# A minibinder against a putative pre-16S rRNA nuclease

The binder covered two neighbouring surfaces of its target, a putative pre-16S rRNA nuclease from the Bacteroidota/Chlorobiota group. One was a nonpolar helical face with charged edges, and the other a loop bearing leucine and isoleucine side chains. All structures and outcomes here were computed, and none was measured.

Target sequence: MGKRLLGIDYGSKRVGIAVSDPLNIIARGVTVIPNSEKLIGEIKRIAGEFDIEKIVVGIPLNLKGQKGSKAEEVEEFIRALEAELGIEIVRQDERFTTMEAHRTLRDMNVGKSKRRSRGTIDEMASALILQGYLDRQGG

Starting binder, 79 residues: NAIDMLKVLAEKANKAFPKALRIGRLDVVESAFQTNSSWAEKILKDYDEDDEDDDEPRKQVQSLIDQFKSLLDKLKALQ

Structure prediction before any mutation:
Amino acid sequence: MGKRLLGIDYGSKRVGIAVSDPLNIIARGVTVIPNSEKLIGEIKRIAGEFDIEKIVVGIPLNLKGQKGSKAEEVEEFIRALEAELGIEIVRQDERFTTMEAHRTLRDMNVGKSKRRSRGTIDEMASALILQGYLDRQGG
Amino acid sequence: NAIDMLKVLAEKANKAFPKALRIGRLDVVESAFQTNSSWAEKILKDYDEDDEDDDEPRKQVQSLIDQFKSLLDKLKALQ
Repeated sequence: MGKRLLGIDYGSKRVGIAVSDPLNIIARGVTVIPNSEKLIGEIKRIAGEFDIEKIVVGIPLNLKGQKGSKAEEVEEFIRALEAELGIEIVRQDERFTTMEAHRTLRDMNVGKSKRRSRGTIDEMASALILQGYLDRQGG
Repeated sequence: NAIDMLKVLAEKANKAFPKALRIGRLDVVESAFQTNSSWAEKILKDYDEDDEDDDEPRKQVQSLIDQFKSLLDKLKALQ
């Protein structure tokens, strides 16, 4: 029985969580967590529930491969997560997926009709991030 | 956009189908499409029926929901 991987789409307000199946073929969504003081604790609980061996975190680099302020925020999150959980964390480059479009939608779309979809979009994004990693591992 | 994300995630589940069938683990693909269907249903509810700009996106999401349900029926028949 293989251990699973966790995928994380970190946002300043909400964090999307995905998990792989025990055979590490397909990523699926788990939940969306508010980005609060309890975030790391909730991730720790989920990681224990699914027997996670590795965490994949999306990182938003610009087109030149450089970190902006959002990428720096993600790096702070990764440092805190690693310190608390001690689980291997890998960075998934978001430039080669539809994630750049997703972040734009997250940042721009504050209209009333889109509010409930924001959590769902974050959850889907975490699954895309994890799936991208799984595909590169020969999956 | 959310519709494009749904399409990519559905494509990934479809590509895993032959392997899942071969190793007797169609449950993995079924779970993925159940999740995709749940996402699509939530996204559909966020569109406004009174907003004409939402007419085309609503149709696309409903089409995806119909496709996911058809695939889930097929998966049930194979198990």

Each candidate was built from and compared with the template, meaning the best design so far.

## The target's helical face

The first candidate had leucine in place of Ser37, which had no lasting target contact, and asparagine in place of Trp39, both in binder helix 2. The tryptophan lay against target Gly29, Thr120, Met124 and Ala127 and hydrogen-bonded to Glu123. This candidate was predicted to bind more tightly and became the template. Asn39 touched target Thr120 and Met124, while Leu37 stayed clear. The site may not have needed a bulky ring, but neither mutation was tested alone.

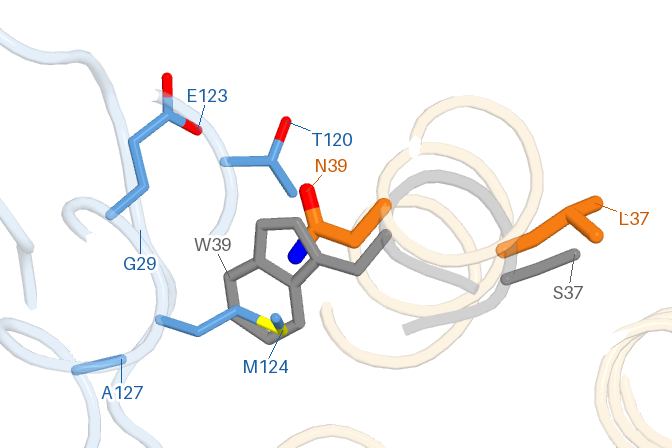
Asparagine in place of Trp39 and leucine in place of Ser37 (old side chains gray, new orange), with target Thr120, Glu123 and Met124 in blue. Each close-up shows one of several predicted models, with close polar atoms joined by dashes; the description keeps to bonds found in a majority of the models.

Next came lysine in place of Leu6, which rested on target Met124 from helix 1, and alanine in place of Val29, which grazed target Ile26 from helix 2. In the prediction, the pair seemed to hurt binding badly. No reliable pose emerged, so a charge forced against methionine was only one possible cause.

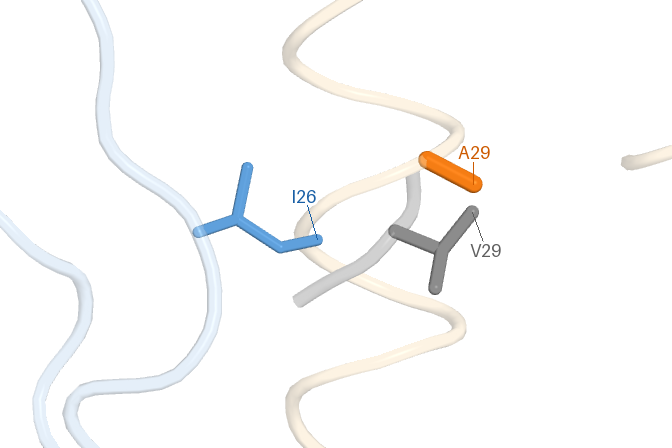
Alanine in place of Val29, overlaid on the template's pose, with target Ile26.

Binder Leu9, in helix 1, sat against target Met124, Ala127 and Leu128. Introducing threonine in its place sharply decreased predicted affinity. The complex could not be modelled with confidence, but a shorter, more polar side chain probably covered this nonpolar patch poorly.

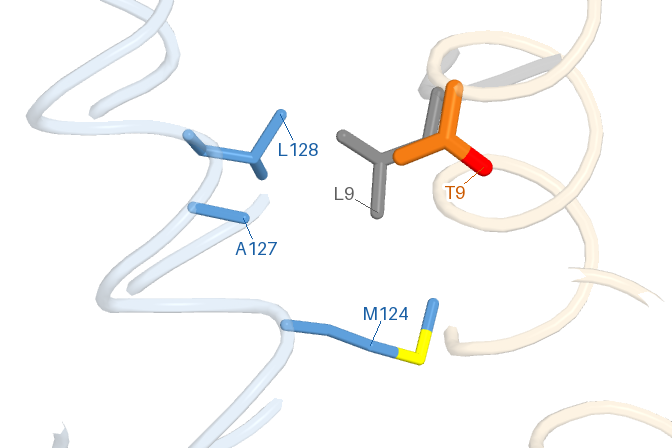
Threonine in place of Leu9, with target Met124, Ala127 and Leu128.

Arginine in place of Met5 came with serine in place of Asp54. From helix 1, the methionine touched target Ile121, Met124, Ala125 and Leu128, whereas the aspartate in helix 3 had no stable partner. Modelling suggested far poorer binding and left the pose uncertain. Burying arginine's charge was the likelier problem.

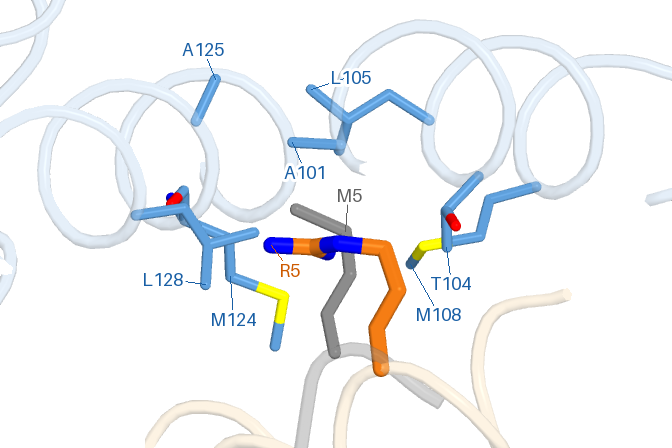
Arginine in place of Met5, with target residues including Met124, Ala125 and Leu128.

Another candidate put isoleucine in place of Leu9 on the nonpolar patch, and histidine in place of Lys45, whose backbone in helix 2 hydrogen-bonded to target Arg116. It was predicted to bind much more loosely. The backbone bond survived, but binder residues 9, 5 and 35 lost target Ala127, Ile121 and Arg28, respectively. Isoleucine branches closer to the backbone than leucine, which may have spoiled the fit.

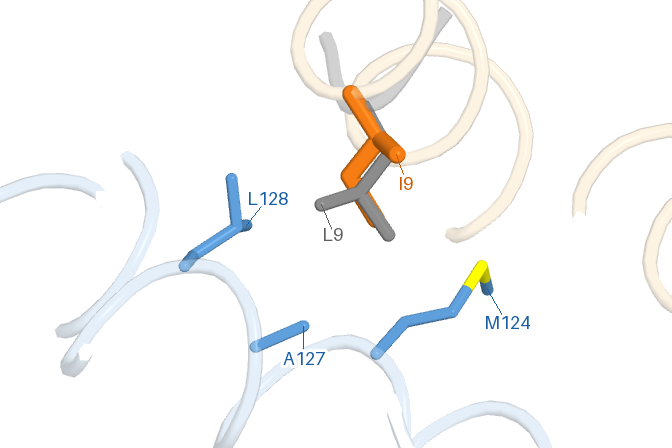
Isoleucine in place of Leu9, with target Met124, Ala127 and Leu128.

At the same patch, glutamine in place of Leu9 was paired with glutamate in place of Lys42, a helix 2 residue that brushed target Ser117 and Thr120. The computed effect was a large loss of binding, with no dependable pose. A polar amide presumably suited the patch poorly, though the charge reversal could have contributed.

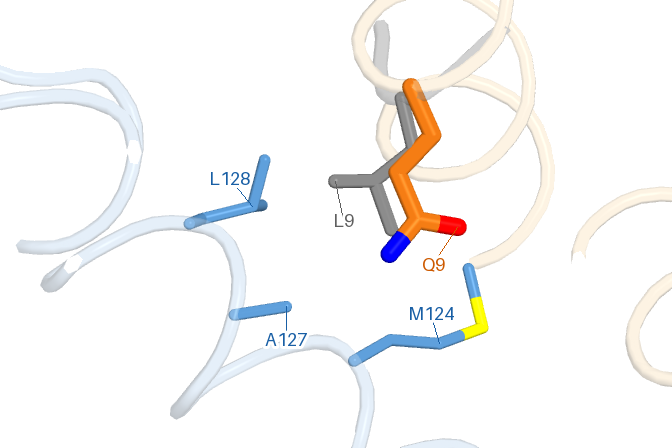
Glutamine in place of Leu9, with target Met124, Ala127 and Leu128.

## Along the binder's first helix

Serine in place of Asn1, which lightly touched target His102 and Leu105, accompanied lysine in place of Leu21, outside the interface. Introducing both increased predicted affinity, and this candidate became the template. Ser1 only skimmed target Leu105 and Lys21 found no partner, so the contacts did not explain the gain.

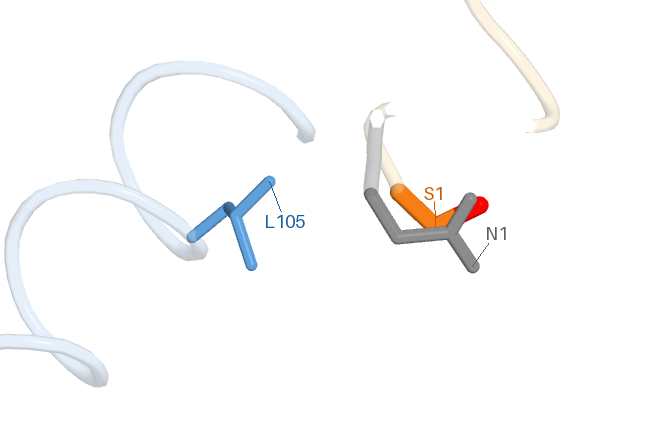
Serine in place of Asn1, with target Leu105.

The next candidate had tryptophan in place of Lys19, which leaned on target Ile25, and tyrosine in place of Ser31, which grazed target Arg28 from helix 2. The calculation suggested far poorer binding. Both aromatic residues kept the old contacts, leaving the loss unexplained.

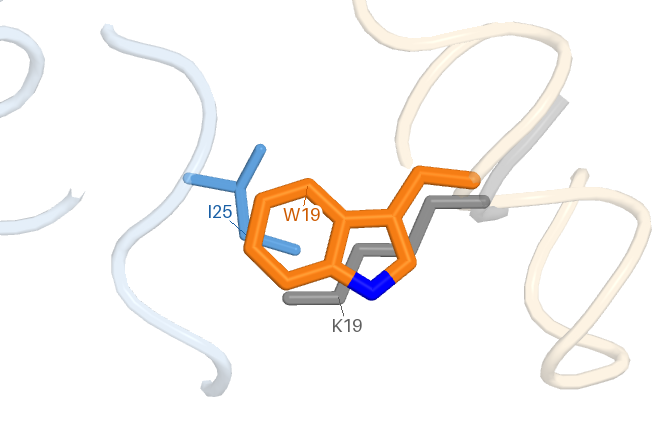
Tryptophan in place of Lys19, with target Ile25.

Binder Met5 now touched target His102, Ile121, Met124, Ala125 and Leu128. With leucine in its place, the candidate was expected to bind about as well as the template, which was retained. Leucine kept only target Met124, so nonpolar character may have mattered more here than reach.

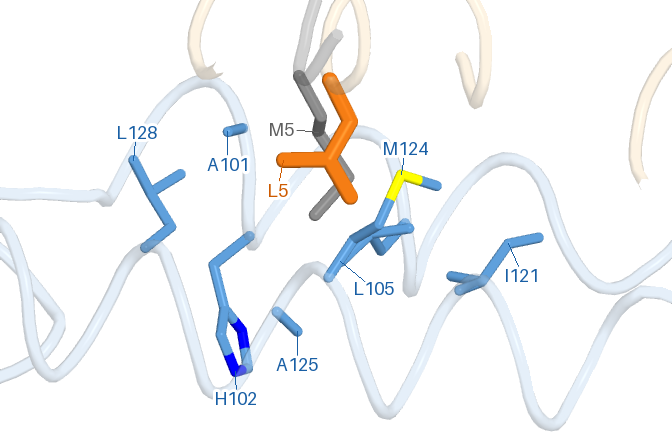
Leucine in place of Met5, with target residues including His102, Ile121, Met124 and Leu128.

Glycine in place of Leu9, over target Met124, Ala127 and Leu128, came with valine in place of Ile23, which brushed target Leu23. As modelled, they seemed to hurt binding severely. Val23 kept its light touch, but Gly9 held no contact. Removing the side chain probably uncovered the patch and may have loosened the helix.

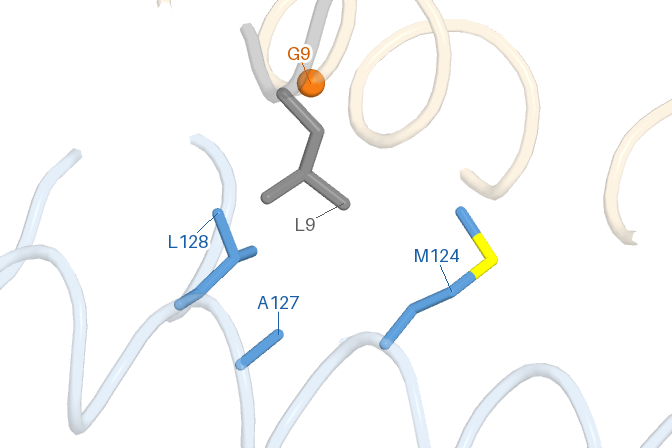
Glycine in place of Leu9, with target Met124, Ala127 and Leu128.

## The binder's second helix and its surroundings

Alanine in place of Ser31, near target Arg28, was combined with glutamate in place of Asp46, which touched target Arg115 and hydrogen-bonded to Ser117 and the backbone of Arg116 and Ser117. Introducing them left predicted affinity about unchanged, and neither was kept. Glu46 still met target Arg116 and Ser117 without those bonds, and Ala31 still grazed Arg28. A new backbone hydrogen bond from binder Ser1 to target His102 may have compensated.

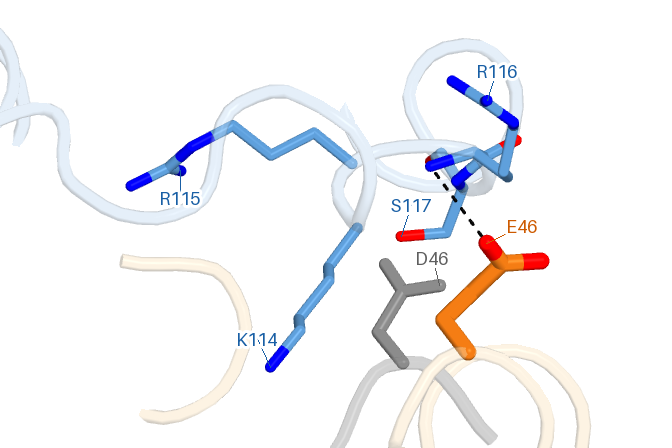
Glutamate in place of Asp46, with target Lys114, Arg115, Arg116 and Ser117.

Then came tyrosine in place of Leu9 on the nonpolar patch, and glycine in place of Asn39, which touched target Thr120 and Met124. Modelling suggested essentially unchanged binding, so the template stayed. Tyr9 kept leucine's partners and hydrogen-bonded to the backbone of target Met124, while Gly39 scarcely reached Thr120. Elsewhere, binder Val29 settled onto target Ile25 and Ile26. The ring apparently covered the patch adequately, although opposing effects could have cancelled.

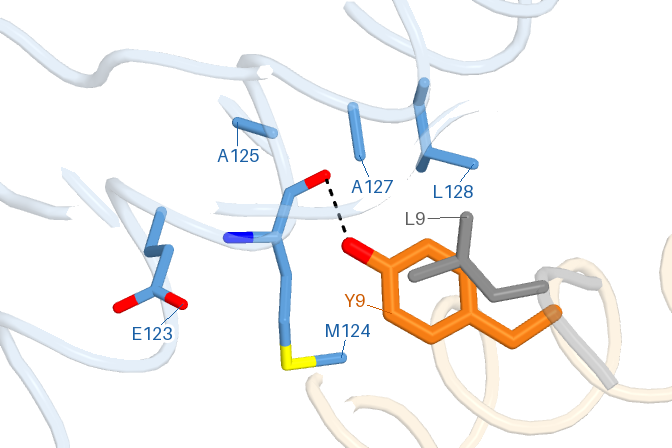
Tyrosine in place of Leu9, with target residues including Met124, Ala127 and Leu128.

Proline in place of Ser31 altered a residue that only just reached target Arg28. This candidate was predicted to bind more tightly and became the template. Pro31 pressed against Arg28, binder Met5 gained target Met99, and binder Val28 shifted from target Ile26 to Pro22 and Leu23. Binder Leu9 and Thr35 lost target Ala127 and Arg28, respectively. Proline often disrupts helices, but near this helix's start its rigid ring may have supplied packing and adjusted the pose.

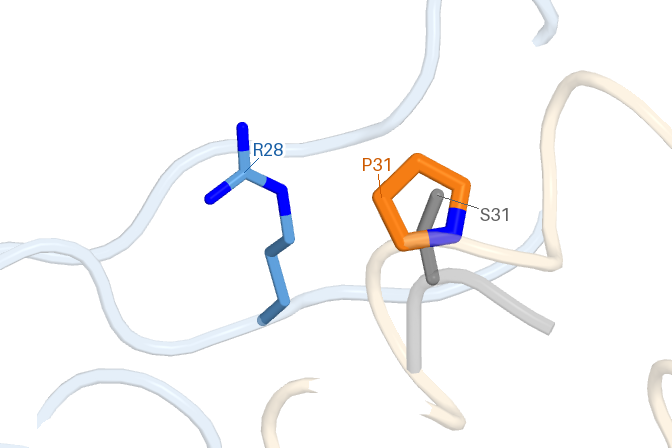
Proline in place of Ser31, with target Arg28.

Isoleucine in place of Val29, now resting on target Ile25 and Ile26, came with glutamate in place of Asp48, a loop residue off the interface. The pair seemed not to matter for predicted binding and was set aside. Ile29 kept both partners, suggesting room for a slightly larger nonpolar group, though binder Asp46 lost its salt bridge to target Arg116.

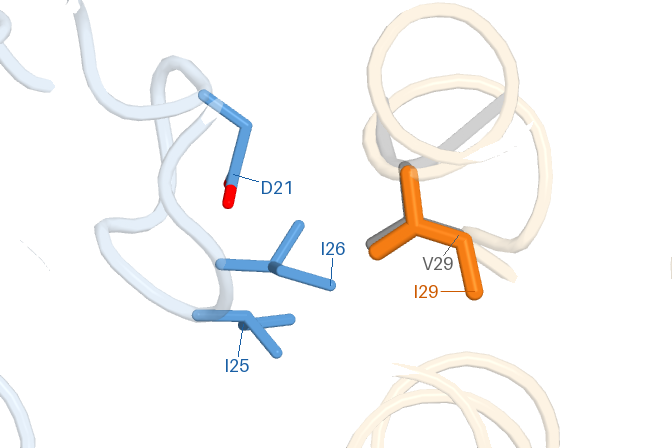
Isoleucine in place of Val29, with target Asp21, Ile25 and Ile26.

Glutamate in place of Asp48 recurred alongside serine in place of Asn39, which touched target Thr120 and Met124 and hydrogen-bonded to Glu123. Introducing them left computed affinity much the same, and the template stood. Ser39 kept only target Met124, and binder Thr35 regained target Arg28. The hydrogen bond was apparently dispensable.

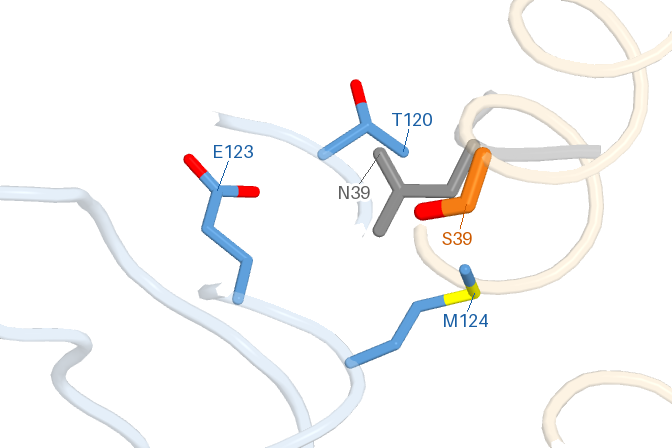
Serine in place of Asn39, with target Thr120, Glu123 and Met124.

Aspartate in place of Val29 changed the side chain lying on target Ile25 and Ile26. The calculation suggested far poorer binding. Asp29 held no stable contact, and binder Val28 traded target Pro22 for Ile25. A carboxylate probably gained too little beside these isoleucines to repay the cost of shedding water.

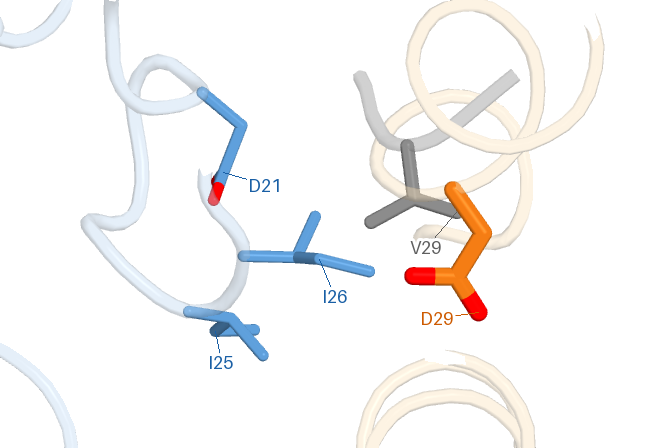
Aspartate in place of Val29, with target Asp21, Ile25 and Ile26.

## The whole interface

The best design was the candidate that added Pro31 to Ser1, Lys21, Leu37 and Asn39. It was predicted to bind far better than the start, with a confidently modelled interface.

Final sequence: SAIDMLKVLAEKANKAFPKAKRIGRLDVVEPAFQTNLSNAEKILKDYDEDDEDDDEPRKQVQSLIDQFKSLLDKLKALQ

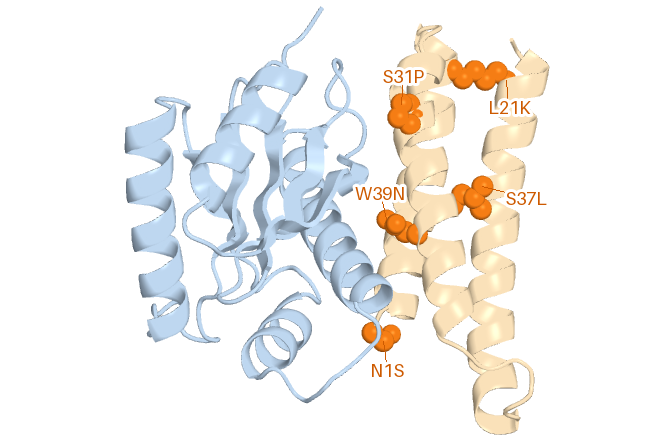
The final complex, with the target pale blue, the binder pale orange and side chains differing from the start as orange spheres.

The predictions favored nonpolar coverage of target Met124 and Leu128 by binder helix 1. Position 5 took methionine or leucine. Position 9 suited leucine and, in one paired change, tyrosine. Threonine there was strongly disfavored, as were candidates carrying isoleucine, glutamine or glycine there, or a positive charge at position 5 or 6.

At target Ile25 and Ile26, the predictions favored valine or isoleucine at binder position 29 and penalized aspartate. Proline was preferred at position 31, against target Arg28, while the aromatic pair at positions 19 and 31 was best avoided. Position 39 accepted several small residues. At the edges, binder Lys12 and Asp46 formed modelled salt bridges with target Asp135 and Arg116, but the polar contacts that were varied appeared more forgiving than the nonpolar ones.